# Mutating a nanobody against a PylC N-terminal domain-containing protein

The target, a PylC N-terminal domain-containing protein from Mucilaginibacter: MKVLITGASSAAAYQLKSKIGAQQVILGDYTDLPGVMLQSGQMIKLPEPADPAYVHKILSLCMDRGITHVYTTQQTEFELLHQANQLFEEYGINILAATDEIR

The starting nanobody, numbered sequentially along its chain: QVKLEESGGGLVQAGRSLRLSCAASEHTFSKLTMGWFRQAPGKERESVAVIISRRDRTSYADSVKGRFTISRDNAKKTLYLQMNSLKPEDTAVYYCAASRGTSLIPLSWGQGTQVTVSS

In silico complex, binder last:
């Protein structure tokens, strides 16, 4: 079981990581990440929400990494992935808004 | 507020089995995501197994895969953990936990039941 949390540098991402447990969490961000952070293996580059293939790229990444939960930290990410929620559900992947978990 | 009460812990020799139970006070039991966590002395609490409310999909920590099985009985409002081929490393206090929807962040915890595995 693994968890993707978006917005890798945000306070929300680190609060969720603390609650879930660091060894189960992968942080990701579609903005540029320092190469040192990517080399740690706990932080990955994400597709941009504007990418026409965004949903499928997130799905493929989740399948490749064994991710079962995606906590989105930005509204745009949540809205795009949630529009395809039934697709993610068929692959056992749960899309959640970070604001619902830490408010 | 969901009340949770674990039972079934005890002292057991390595290689043997135990079954833990967790009784819940929630009439919407089937809508809960539920899981088992454990905490060994001097270590942080860790997730062991989860059963997710949507389609009752299960997930396990790598250290227990193939040995432990999570299940639940919605009519009895009871969550189970079948622990086979127990190892001394499985010694811990085991906690039942529940959350709403599909979230992995628990809202409610049981008081815990001790499992001790002797070599």

All structures and binding effects here are computed estimates, untested by experiment.

## R54P, S59A, L104I and I105T

Are these mutations likely to reinforce the interaction with the target?

Prediction: No, likely severely undermined.

In the starting design's CDR2, R54 forms a salt bridge with target E89, and S59 rests against target M1. In CDR3, L104 contacts target M1, H69 and Y71, while I105 meets target K19, I20 and E101. The mutant cannot be placed reliably. Lost charge and reduced hydrophobic packing may both contribute.

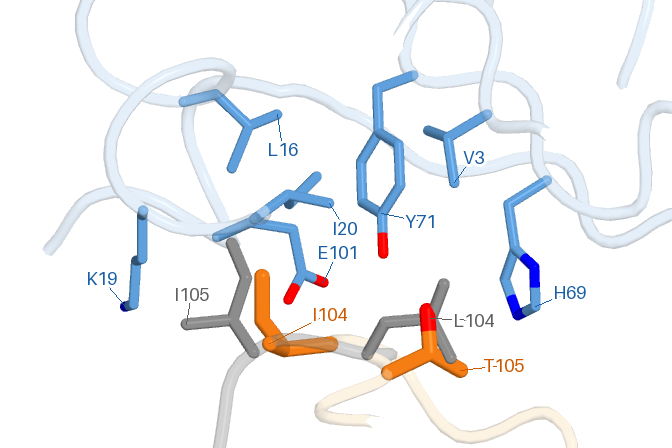
L104I and I105T near target K19, I20, H69 and Y71, with old side chains gray, new ones orange and target residues blue. Dashes in these pictures mark polar contacts in a single prediction; the text goes by what most predictions agree on, which may be fewer bonds.

## I52L, R55S, S59R and T102L

Does binding get worse or better with this mutant?

Prediction: Much worse, most likely.

Originally, I52 packs against target H69, R55 pairs with target E89, and T102 hydrogen-bonds to H69 through its backbone. No dependable pose emerges, and the mutations' separate effects are unknown.

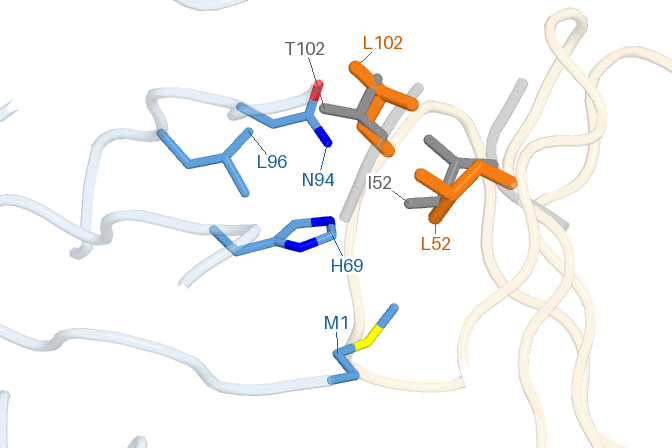
T102L and I52L near target H69, N94 and L96.

## I52Y and L104Q

Would this mutant outcompete the best design so far?

Prediction: No, plausibly it would lose badly.

Both original side chains lie against target H69. Tyrosine may crowd that spot, and polar glutamine may suit neighboring target M1 poorly. The mutant's placement is uncertain.

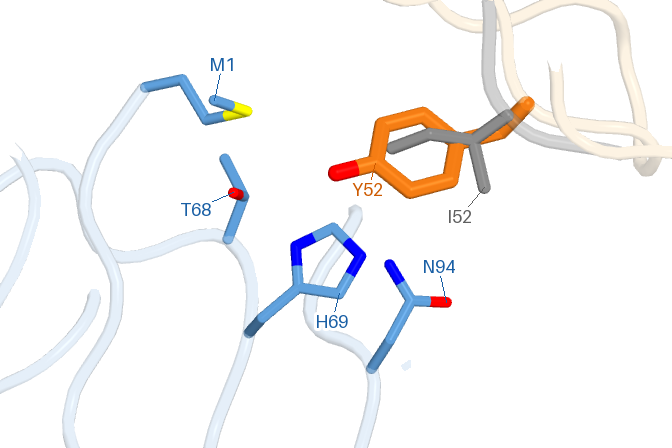
I52Y, overlaid on the earlier pose, near target M1 and H69.

## S59G and L104G

For binding, is this mutant an improvement or a regression?

Prediction: A large regression.

Glycine removes side chains that packed against target M1, and probably loosens the backbone that bonded to target Y71. No convincing complex results.

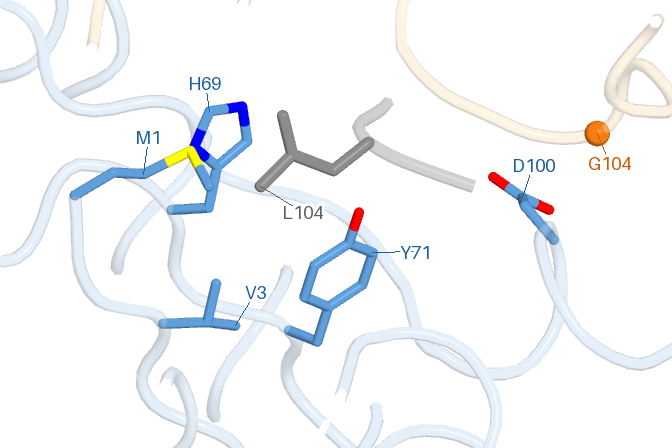
L104G, overlaid on the earlier pose, near target M1, H69 and Y71.

## K31R, S99G, T102Y and I105L

Does this mutant hold the target more tightly?

Prediction: Seemingly not; its grip loosens drastically.

K31 in CDR1 and S99 in CDR3 had no lasting target contacts, whereas T102 lay against target N94 and I105 against the helix bearing target K19 and I20. Reshaping those contacts may explain why no pose is trustworthy.

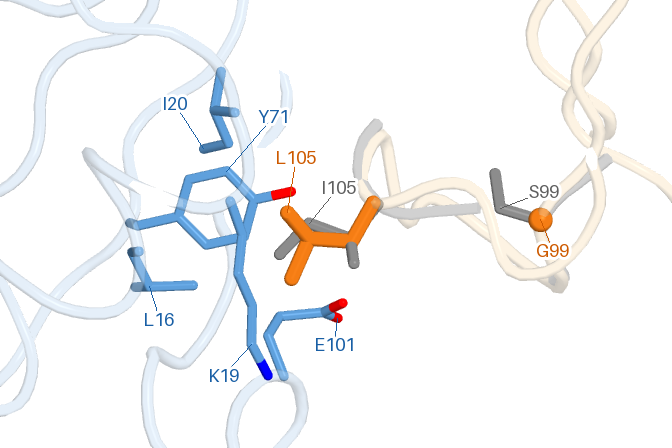
I105L and S99G near target K19, I20 and E101.

## R57F, S59H, S103I and L104V

Are these mutations likely to reinforce the interaction?

Prediction: No, likely greatly undermined.

R57 in CDR2 packed against target G92, and S103 in CDR3 hydrogen-bonded to target Y71 and E101. Isoleucine lacks serine's hydroxyl, which is one possible reason the model settles on no pose.

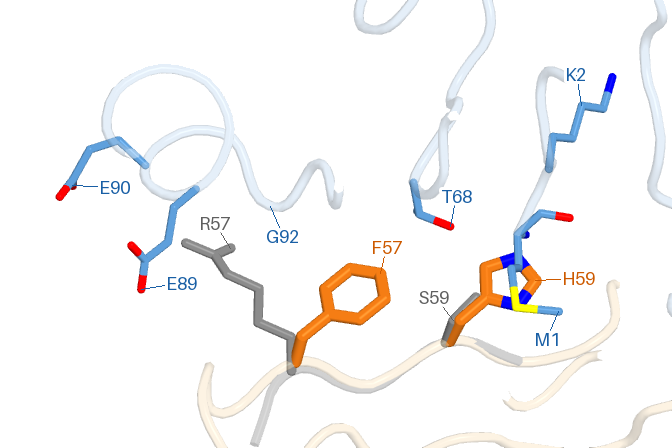
R57F and S59H, overlaid on the earlier pose, near target M1, E89 and G92.

## V50A and I105L

Does binding get worse or better with this mutant?

Prediction: Far worse, most likely.

Alanine trims the CDR2 valine that touched target M1, while leucine moves the branch point of the side chain facing target I20. Either could spoil a close fit, and the binding mode becomes unclear.

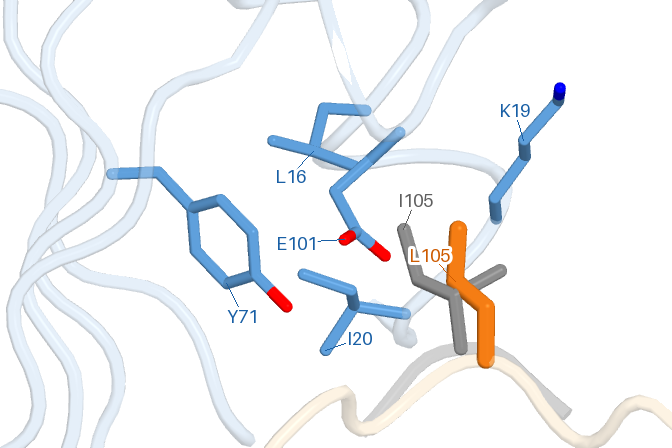
I105L near target K19, I20 and Y71.

## R54K, R55G, T102V and P106F

Would this mutant outcompete the best design so far?

Prediction: Plausibly not; they look evenly matched.

K54 keeps the salt bridge to target E89 but drops arginine's hydrogen bonds to target I93 and N94. G55 loses its E89 pairing, V102 preserves threonine's contacts, and F106 in CDR3 makes no steady contact. The pose shifts and R57 gains a bond to the backbone of target G92, perhaps compensating. The starting design is retained.

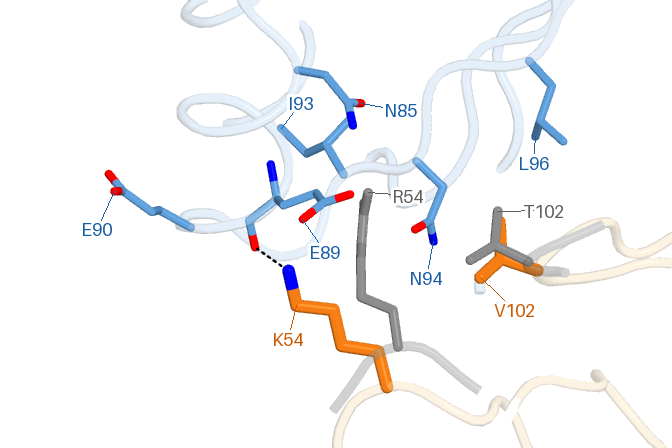
R54K and T102V near target E89, N94 and L96.

## R54Q and R57L

For binding, is this mutant an improvement or a regression?

Prediction: A regression.

Neither replacement keeps a lasting contact, so the interactions of these positions with target E89, G92, I93 and N94 disappear. Neutral side chains probably suit this acidic loop and helix end less well.

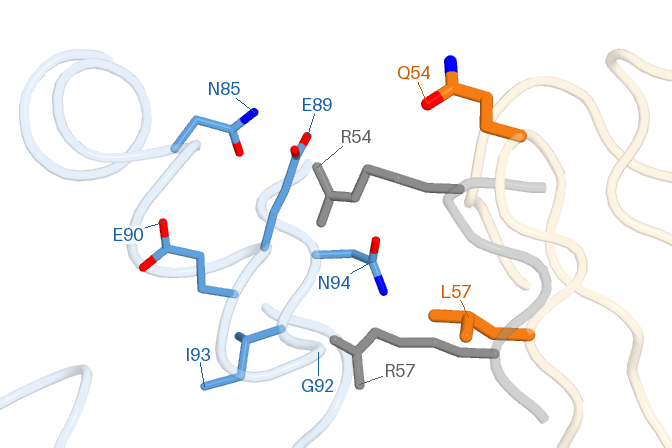
R54Q and R57L near target E89, E90 and G92.

## I52V and L107D

Does this mutant hold the target more tightly?

Prediction: Seemingly yes.

The smaller V52 packs against target M1 instead of H69, while CDR3 position 107 has no steady contact before or after. R55 gains a bond to the backbone of target E89 and S103 reaches target L96, although R54 loses its packing on E89. Neither mutation can be credited alone, and both are carried forward.

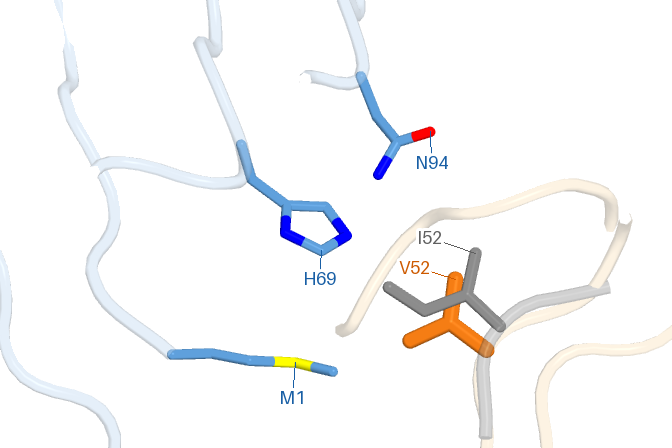
I52V near target M1, H69 and N94.

## S103Y and L104Y

Are these mutations likely to reinforce the interaction?

Prediction: No, likely heavily undermined.

S103 and L104 both hydrogen-bonded to target Y71, the latter through its backbone. Adjacent aromatic rings may be too bulky against this target strand, and no credible pose remains.

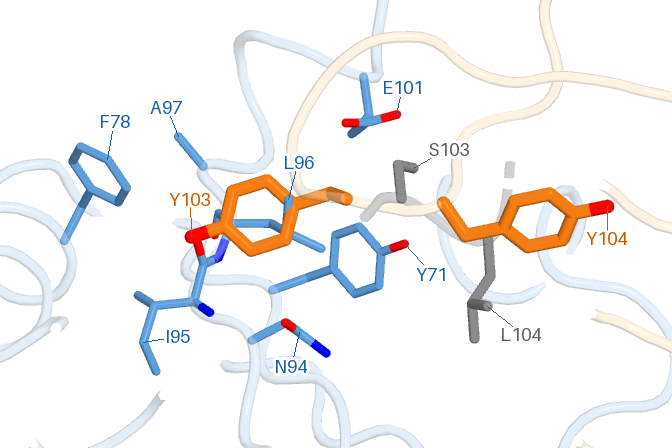
L104Y and S103Y, overlaid on the earlier pose, near target Y71, L96 and E101.

## R54K, T102I, L104V and P106F

Does binding get worse or better with this mutant?

Prediction: Better, most likely.

K54 keeps the salt bridge to target E89 and adds packing there. I102 extends to target L96 and V104 packs against target Y71, both retaining their backbone bonds, while F106 only grazes target M1. Framework S47 meets target Q24 and R57 bonds to the E89 backbone, though R55, S59 and S103 shed contacts.

Beta-branched side chains favor extended backbones, which may suit binding alongside the target's strands. All four mutations are kept. L104V also appeared in a much poorer mutant, so its companions evidently matter.

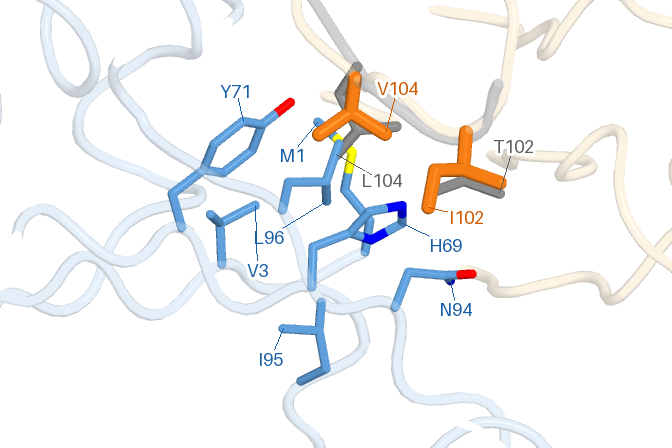
L104V and T102I near target H69, Y71 and L96.

## V50M

Would this mutant outcompete the best design so far?

Prediction: No, plausibly it would lose.

Methionine reaches target H69 as well as M1, but K54 loses its packing against target E89. The longer side chain may nudge CDR2 out of place.

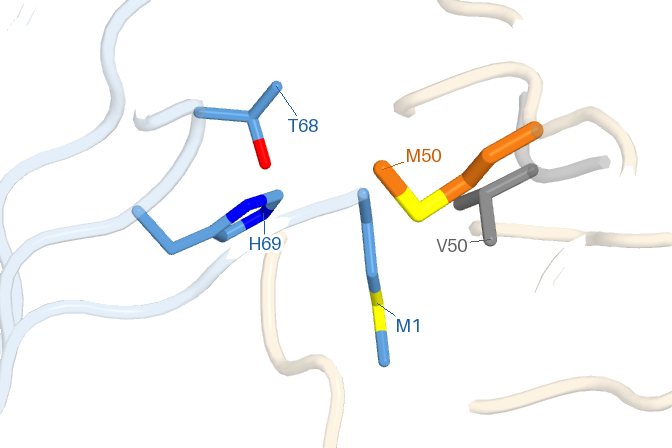
V50M near target M1, T68 and H69.

## S103T

For binding, is this mutant an improvement or a regression?

Prediction: An improvement.

Threonine keeps serine's hydrogen bonds to target Y71 and E101, so the contacts do not explain the gain. Its extra methyl group may steady the backbone. This mutation is carried forward.

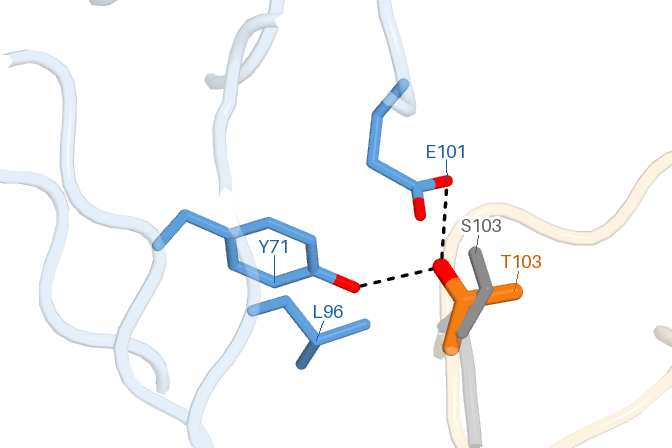
S103T near target Y71, L96 and E101.

## I102A and T103L

Does this mutant hold the target more tightly?

Prediction: Seemingly not; its grip loosens sharply.

Alanine gives up the bulk that met target N94 and L96, and leucine has no hydroxyl for target Y71 or E101. Either loss could explain the unresolved pose.

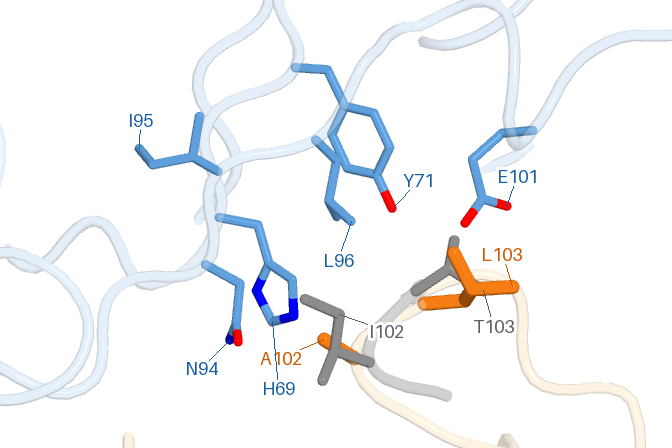
I102A and T103L near target Y71, N94, L96 and E101.

## V52N

Is this mutation likely to reinforce the interaction?

Prediction: No, likely severely undermined.

V52 now only brushes target H69 and N94, yet asparagine alone leaves the complex without a reliable pose. Such light contacts explain little; valine may help support the shape of CDR2.

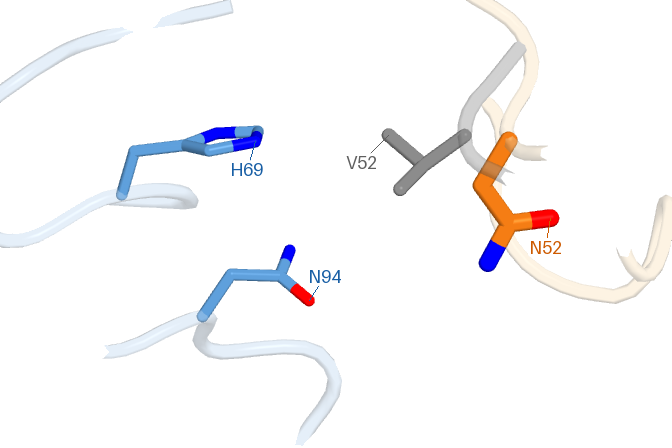
V52N, overlaid on the earlier pose, near target H69 and N94.

## K54H and R57T

Does binding get worse or better with this mutant?

Prediction: Most likely neither.

The K54 salt bridge to target E89 and the R57 bonds to the backbone of target E89 and E90 give way to glancing contacts. The contacts do not explain the tie, which suggests these charges are dispensable in this design. Neither mutation is kept.

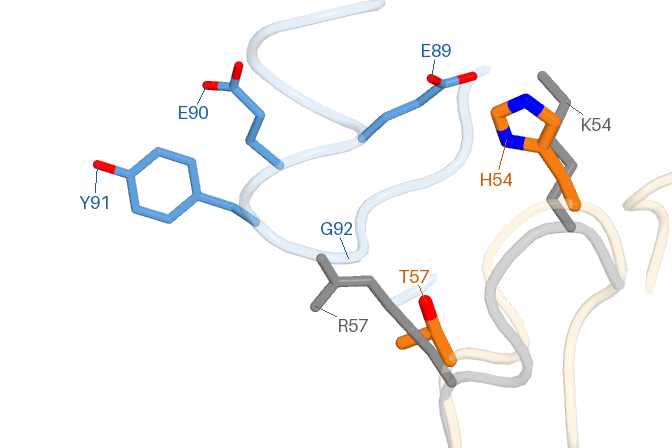
R57T and K54H near target E89, E90 and G92.

## R55Y, S59W, V104F and I105Y

Would this mutant outcompete the best design so far?

Prediction: No, plausibly it would lose by a wide margin.

R55 only skimmed target E89, but S59 and V104 fitted against target M1, and I105 against target I20 and Y71. Aromatic rings probably overfill these sites, and no clear pose is found.

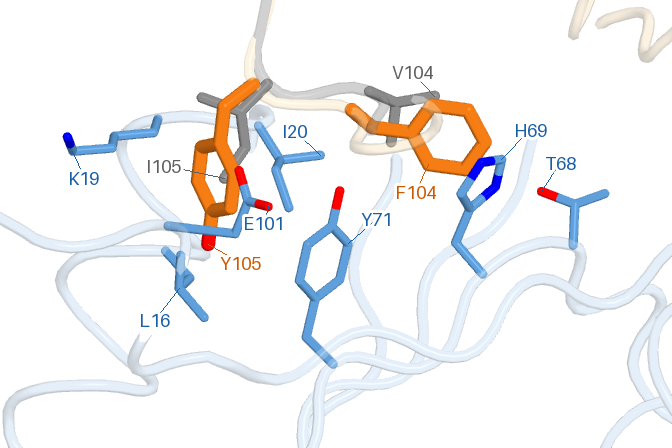
V104F and I105Y, overlaid on the earlier pose, near target I20, H69 and Y71.

## What the predictions favor

The best design overall carries I52V, R54K, T102I, S103T, L104V, P106F and L107D, and is predicted to bind far better than the start: QVKLEESGGGLVQAGRSLRLSCAASEHTFSKLTMGWFRQAPGKERESVAVIVSKRDRTSYADSVKGRFTISRDNAKKTLYLQMNSLKPEDTAVYYCAASRGITVIFDSWGQGTQVTVSS

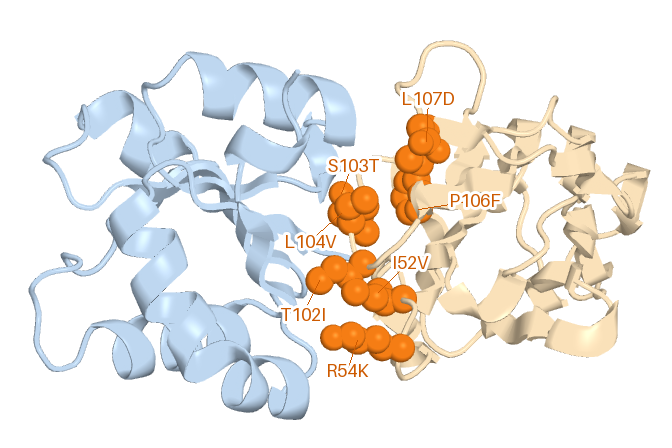
The final complex, with the target pale blue, the binder pale orange and mutated side chains as orange spheres.

The modeled interface centers on binder positions 102 to 105. The predictions favor beta-branched residues throughout: I102 against target N94 and L96, T103 offering a hydroxyl to target Y71 and E101, V104 against target M1, H69 and Y71, and I105 against target K19 and I20. The backbones of 102 and 104 bond to target H69 and Y71, respectively.

In CDR2, they favor compact side chains near target M1 and H69, namely V50, V52 and S59. K54 and R57 complement the region around target E89, although histidine and threonine together do about as well.

They disfavor methionine at 50 and asparagine at 52. Aromatic rings at 102 to 105, loss of the hydroxyl at 103 and replacement of I105 also look worth avoiding, though these were tested only alongside other mutations.